Scientist: The target is a bacterial isochorismatase-like domain-containing protein: MNVLIVIDLQEGSFRQGDKYDVNGVMVRINQLSAFIRKQGGQIIFIQHDGEEEDGLLPGSDGWQLHSQLTVTDADLKVRKTQNDGFNKTELDARLQELGATNLVICGWATDFCVDTTVRSAVSRGFNVFIPSDGHTVSNRPHLSAEQVIEHHNWVWAGLIPANNPVVVMPTNELLTHPNLK

The starting design is a 68-residue minibinder: VTEQQVREAQQRWKDATRAFFAFKANKALFSKEERVRLFKELMDAINVANREYQRLLAQWREEQAARQ

Folding the sequences together gives this model.
Amino acid sequence: MNVLIVIDLQEGSFRQGDKYDVNGVMVRINQLSAFIRKQGGQIIFIQHDGEEEDGLLPGSDGWQLHSQLTVTDADLKVRKTQNDGFNKTELDARLQELGATNLVICGWATDFCVDTTVRSAVSRGFNVFIPSDGHTVSNRPHLSAEQVIEHHNWVWAGLIPANNPVVVMPTNELLTHPNLK
Amino acid sequence: VTEQQVREAQQRWKDATRAFFAFKANKALFSKEERVRLFKELMDAINVANREYQRLLAQWREEQAARQ
């Protein structure tokens, strides 16, 4: 089964400075979710449980999934408190129940929650697919957001896999990928 | 705008980020009210430093292009 994992795209996430190409990333994630649902796959939205100070307190307006995301009643939600979407969460148990083998991973932030979750998924033996234009980040003092994104796409494509190499490609190519149909 | 001024602005941005990470690593030492206040202050400082660096970098690049 193919599963799309959408990381930390919550209202409060986007109130703390500019992210690279947010509208484009949201559009492409909605394209991916529609495609995966149409193919009989599952969508899992990961919501980070923060605190009052970061605007991600569970139940608050900031904690809610971003209003631009297309969310359906059939979609699953998993809550996390760490960067790694697998650590101290139900994510692995949910994926095992689904018989998930192929994971498409996207969201925010490229170099924190997305990166840690990608690496954890690889180590757990999942086949990992990453839309190269489906994750976002803010500028860092030593790297632009574009450089951070490009670098992580490069690193992920080169990871030594447990099974198959990580597939990193633009969203429009993933929407026609034979293993995700 | 000099290259040194750009580098110093970048360093101030790095320092602001480091202060925020230190706050996060030690947030158990602060009350809930202090955490709300400090998070906002440190995040604002990062945003100000980022904008200052971007402005100086853009100006320096414009001046370099004008010399070529």

How does it sit?

Colleague: All structures and binding effects here come from computation rather than measurement. On binder helix 1, Trp13 lies against the target's Asn139, Arg140 and Pro141 loop, Lys14 touches Pro141, and Gln10 hydrogen-bonds to that proline's backbone. Binder Lys27 and, on helix 2, Arg35 form salt bridges with target Glu51 and Glu53. Binder Val36, Phe39 and Met43 together cover target Glu52, Glu53, Asp54 and Gln16.

Scientist: Could swapping binder lysine 14 to arginine and glutamine 54 to valine boost affinity?

Colleague: No, predicted binding falls. Lys14 rests on target Pro141 and Gln54 grazes target Asn139. The variant can't be placed reliably, so contacts don't reveal which swap hurts.

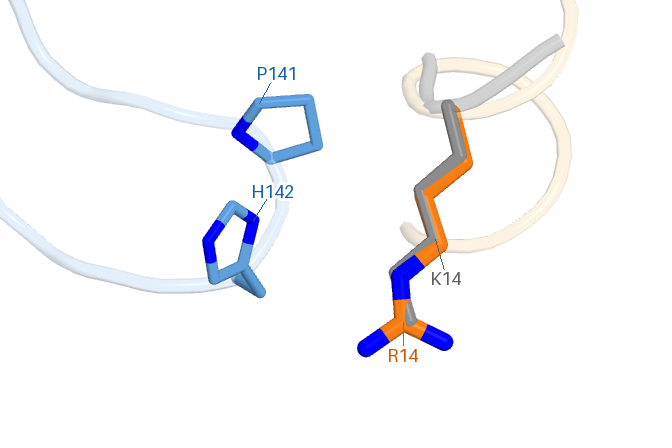
Lysine 14 to arginine near target Pro141 and His142, with the old side chain gray, the new one orange and target residues blue. Dashes in these pictures mark polar contacts in a single prediction; the text follows the consensus of the predictions, so the two can differ.

Scientist: Explain what lysine 27 to tyrosine does.

Colleague: It impairs predicted binding. The new arrangement is uncertain, but a neutral ring can't replace lysine's salt bridges to target Glu51 and Glu53, which probably explains the loss.

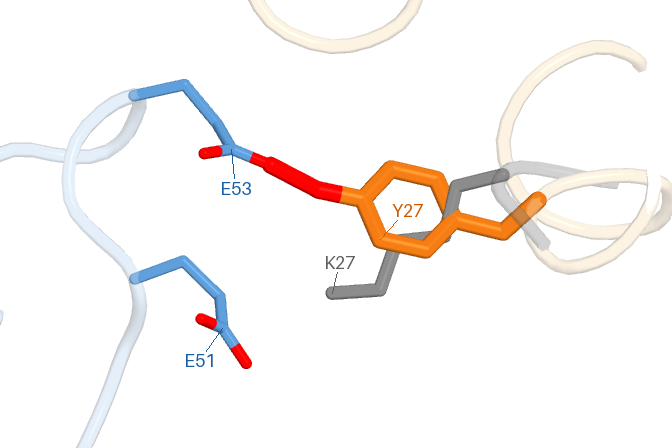
Lysine 27 to tyrosine near target Glu51 and Glu53.

Scientist: With lysine 14 to glutamate, methionine 43 to phenylalanine and glutamine 54 to valine, is binding tighter or looser?

Colleague: Looser, by prediction. The original residues meet target Pro141, Gln16 and, marginally, Asn139, respectively. Without a dependable structure, their replacements' effects remain unclear.

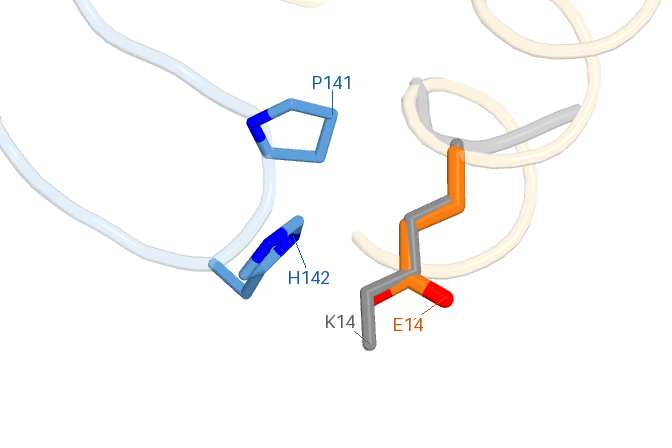
Lysine 14 to glutamate near target Pro141 and His142.

Scientist: I'm considering ordering lysine 14 to tyrosine, phenylalanine 39 to tyrosine and glutamate 62 to alanine. Better or worse?

Colleague: Better; predicted binding improves, and this becomes the parent sequence for further swaps. Tyr14 keeps target Pro141 and adds His142, perhaps because a ring offers a broader surface. Tyr39 keeps target Glu53 and Asp54 but loses Gln16, while position 62 has no lasting contact either way. No swap can take sole credit.

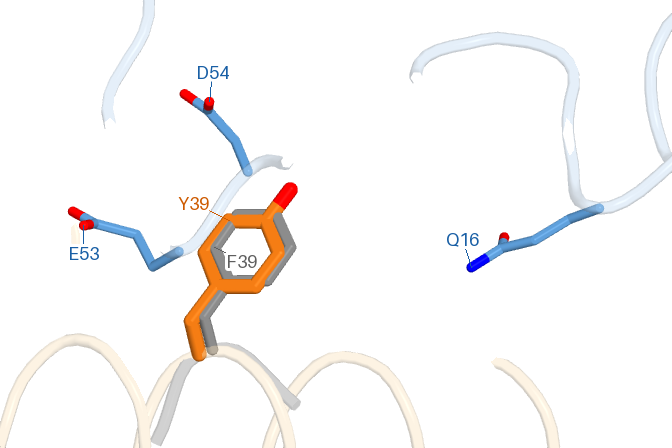
Phenylalanine 39 to tyrosine near target Gln16, Glu53 and Asp54.

Scientist: Could arginine 35 to glutamate strengthen binding?

Colleague: No, a large drop is predicted. Arg35 pairs with target Glu51 and Glu53. Glutamate would presumably repel both, and no convincing bound arrangement emerges.

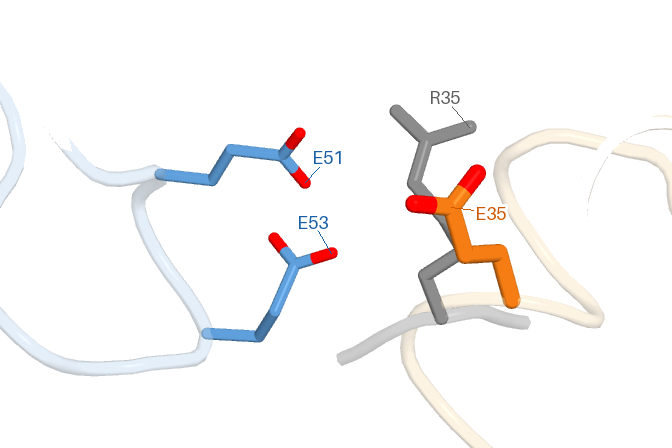
Arginine 35 to glutamate near target Glu51 and Glu53.

Scientist: What do lysine 32 to histidine and tyrosine 39 to lysine do?

Colleague: They severely impair predicted binding. On helix 2, Lys32 bridges to target Glu52, and Tyr39 lies against target Glu53 and Asp54. The variant's placement is unresolved, but mostly neutral histidine may forfeit the bridge, and lysine lacks the ring's flat surface.

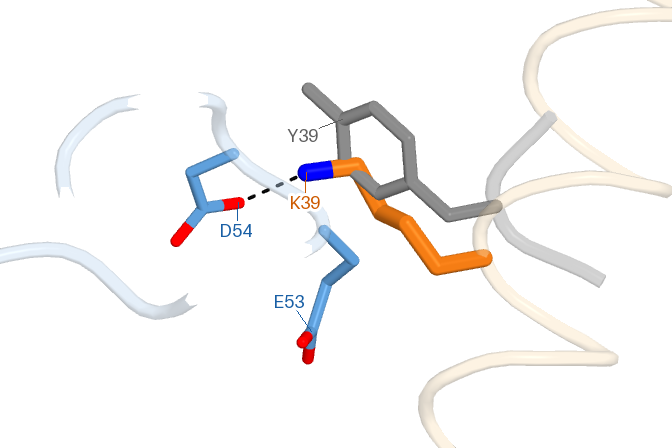
Tyrosine 39 to lysine near target Glu53 and Asp54.

Scientist: Is a variant with tryptophan 13 to lysine, threonine 17 to serine and tyrosine 39 to lysine tighter or looser than the parent sequence?

Colleague: Far looser, as modelled, with no trustworthy placement. Trp13 covers the target's Asn139 to Pro141 stretch, and Thr17 touches Pro141. With Tyr39 gone too, both target patches lose an aromatic partner, a plausible cause.

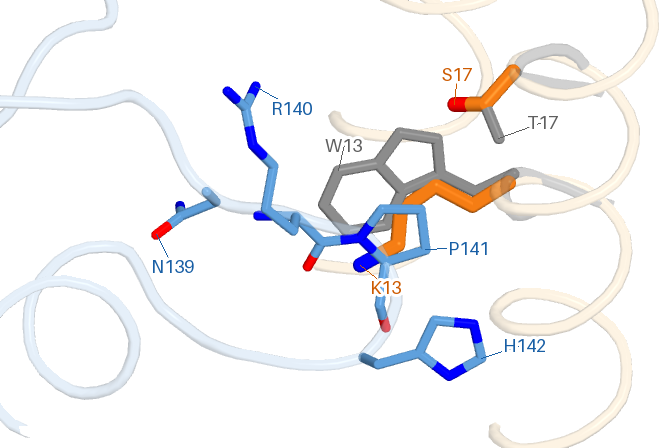
Tryptophan 13 to lysine and threonine 17 to serine, overlaid on the earlier pose, near target Asn139 through His142.

Scientist: Would lysine 27 to alanine with tyrosine 39 to lysine be a better or worse order?

Colleague: Much worse in predicted binding. Alanine can't keep Lys27's bridge to target Glu51, and the new geometry is uncertain. Lys39 keeps appearing in poor variants despite its acidic neighbours, though always alongside other swaps.

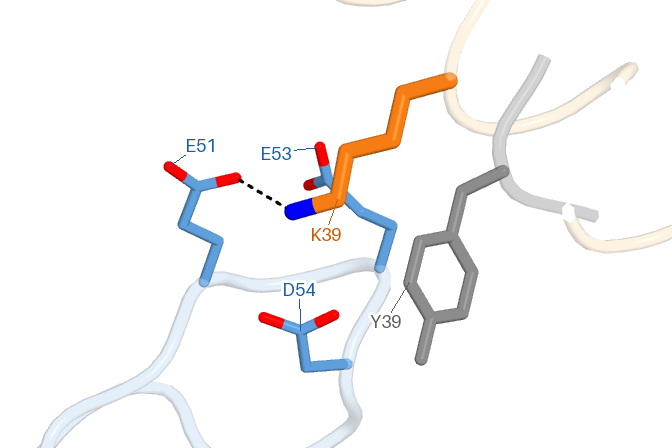
Tyrosine 39 to lysine near target Glu51, Glu53 and Asp54.

Scientist: Could aspartate 15 to glutamate and alanine 58 to lysine boost affinity?

Colleague: No, it's expected to stay about level, so the parent sequence stands. These positions, on helices 1 and 2 respectively, make no persistent target contact before or after.

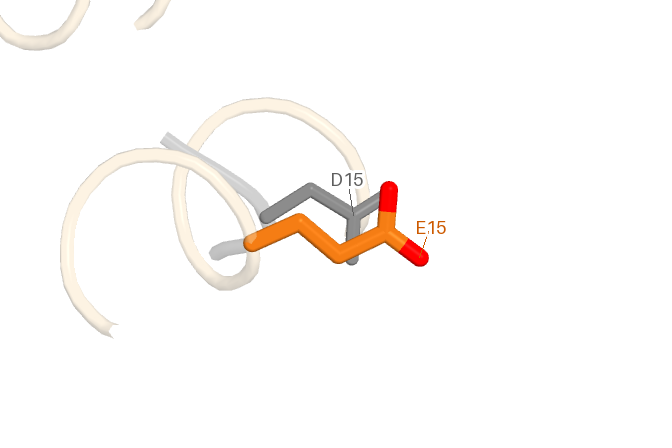
Aspartate 15 to glutamate, with no target residue close enough to draw.

Scientist: Explain the effect of tryptophan 13 to phenylalanine.

Colleague: It enhances predicted binding and is carried forward. The smaller ring still covers target Asn139, Arg140 and Pro141. Binder Asn50 now touches and hydrogen-bonds to target Asn139, and binder Arg51 bridges to target Asp18, although Arg35 loses its bridge to target Glu51. Less bulk may let helix 2 settle differently.

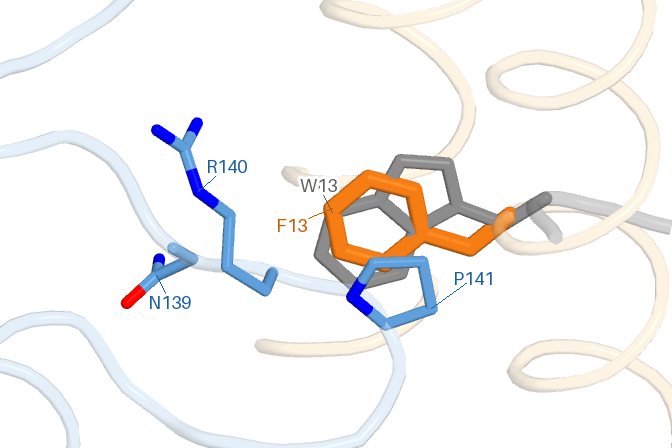
Tryptophan 13 to phenylalanine near target Asn139, Arg140 and Pro141.

Scientist: Does arginine 35 to phenylalanine make a tighter or looser binder?

Colleague: Looser, by prediction. Either side chain touches target Glu53, but binder Tyr14 loses target His142, Lys27 its bridge to target Glu53, and Asn50 its hydrogen bond to target Asn139. A new bridge from binder Lys32 to Glu53 apparently doesn't compensate.

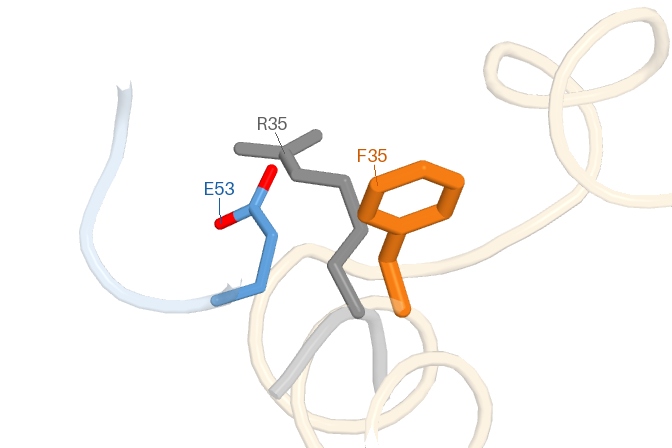
Arginine 35 to phenylalanine near target Glu53.

Scientist: Suppose I order glutamine 10 to leucine, phenylalanine 13 to valine and asparagine 50 to arginine. Better or worse?

Colleague: Far worse; predicted binding drops, leaving no clear docking. Leucine can't make Gln10's hydrogen bond to the target's Pro141 backbone, valine offers that loop less surface, and arginine may be too long to replace Asn50 at target Asn139. Any could contribute.

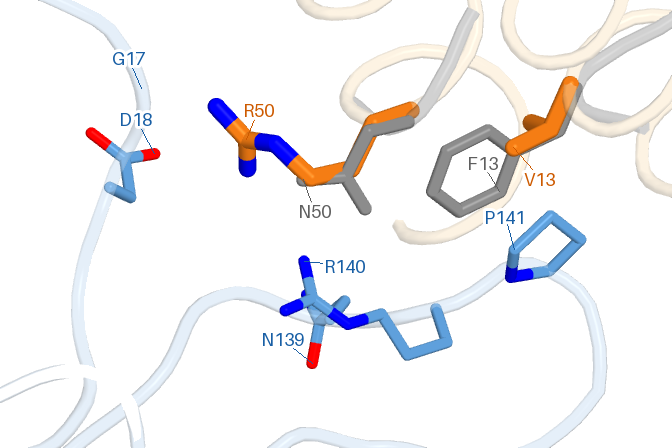
Phenylalanine 13 to valine and asparagine 50 to arginine, overlaid on the earlier pose, near target Gly17, Asp18 and Asn139 through Pro141.

Scientist: Could asparagine 47 to arginine and asparagine 50 to aspartate boost affinity?

Colleague: Yes, predicted binding rises, and both enter the parent sequence. Asn47, on helix 2, only brushes target Gln16 and Gly17. The longer, positive Arg47 lies against target Gln16 and Asp18, taking over the Asp18 salt bridge from binder Arg51. Asp50 preserves the contact and hydrogen bond with target Asn139. Arginine's reach may help, but this trial doesn't separate the swaps.

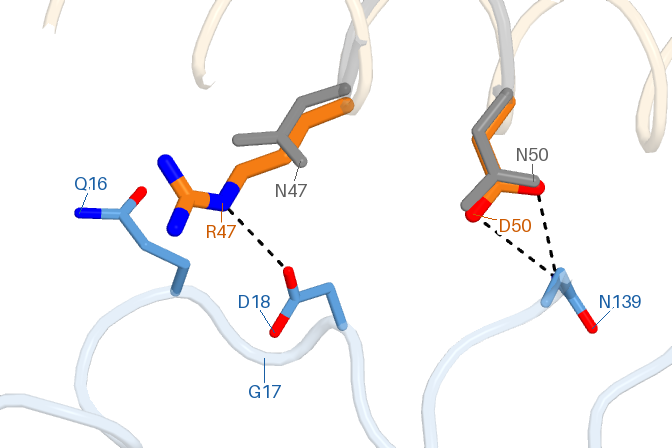
Asparagine 47 to arginine and asparagine 50 to aspartate near target Gln16, Gly17, Asp18 and Asn139.

Scientist: What do phenylalanine 13 to tryptophan and valine 36 to isoleucine do?

Colleague: They greatly impair predicted binding. Both larger residues keep their target partners, Asn139 through Pro141 and Glu52 and Glu53 respectively. Yet binder Lys27 loses its Glu53 bridge, Arg47 its packing against target Asp18, and Asp50 its hydrogen bond to target Asn139. Extra bulk may shift the binder.

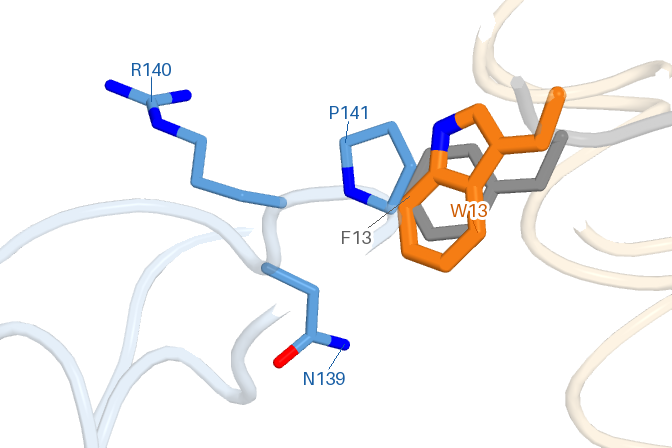
Phenylalanine 13 to tryptophan near target Asn139, Arg140 and Pro141.

Scientist: Tighter or looser with threonine 17 to asparagine, aspartate 50 to leucine and glutamine 54 to tyrosine?

Colleague: Much looser, as computed. Position 17 still grazes target Pro141. Tyr54 keeps target Asn139, adds Ser144, and hydrogen-bonds to the backbone of Arg140, Leu143 and Ser144. However, Leu50 touches Asn139 without a hydrogen bond, and binder Phe13, Tyr14 and Arg47 lose packing against target Asn139, His142 and Asp18 respectively. Those losses seem to outweigh the new bonds.

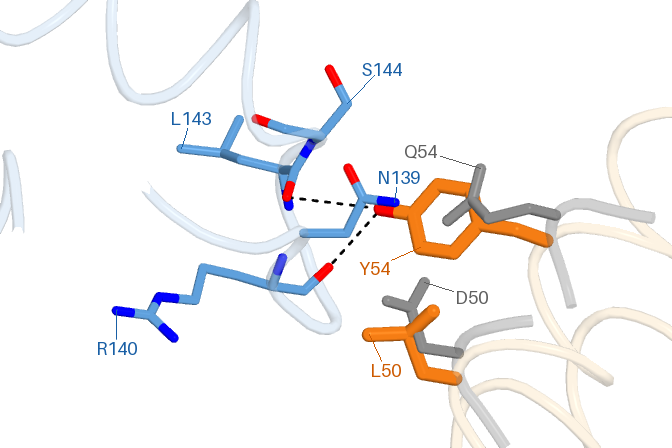
Glutamine 54 to tyrosine and aspartate 50 to leucine near target Asn139, Arg140, Leu143 and Ser144.

Scientist: I'm weighing an order for tyrosine 14 to methionine. Better or worse?

Colleague: Neither; predicted binding is about the same, so Tyr14 stays. Methionine keeps target Pro141 but not His142, and binder Arg47 loses its packing against target Asp18. This suggests the His142 contact is dispensable.

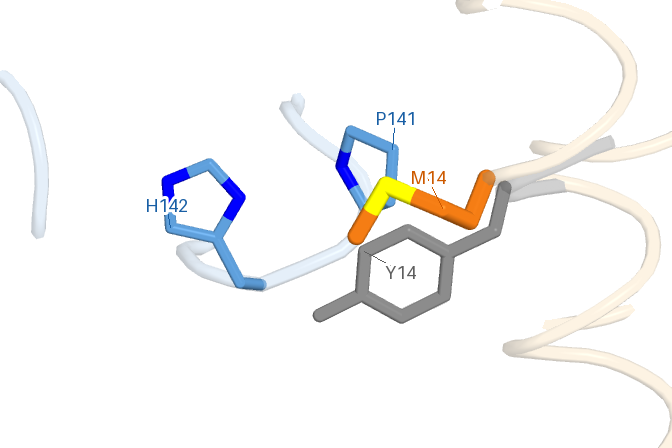
Tyrosine 14 to methionine near target Pro141 and His142.

Scientist: Which design comes out best overall?

Colleague: The one carrying Phe13, Tyr14, Tyr39, Arg47, Asp50 and Ala62. It has a confidently modelled interface and is predicted to bind far better than the start: VTEQQVREAQQRFYDATRAFFAFKANKALFSKEERVRLYKELMDAIRVADREYQRLLAQWRAEQAARQ

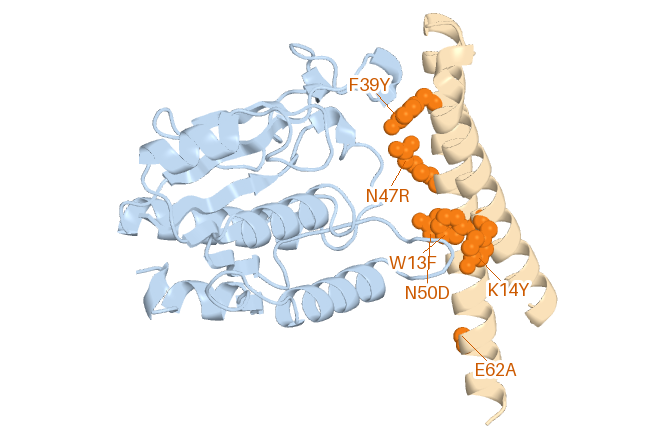
The final complex, with the target pale blue, the binder pale orange and side chains that differ from the start as orange spheres.

Scientist: So what does this target want from a binder?

Colleague: At the target's Asn139 to His142 loop, the predictions favor phenylalanine over tryptophan at binder position 13, tyrosine or methionine at 14, and a short hydrogen-bonding residue, aspartate or asparagine, at 50. Binder Gln10 and Gln54 also meet this loop, though neither is tested alone.

At the acidic Glu51 to Asp54 stretch, they favor positive side chains at binder positions 27 and 35, alongside compact Val36 and an aromatic ring at 39. Near target Gln16 and Asp18, they favor binder Arg47, introduced together with Asp50.

They argue against removing the positive charge at 27 or 35, and especially against reversing it at 35. Combined swaps also cast doubt on lysine at 39, lysine or valine at 13, and leucine or arginine at 50. Overall, they favor keeping the loop and the acidic patches engaged together, since a local gain can come with losses elsewhere.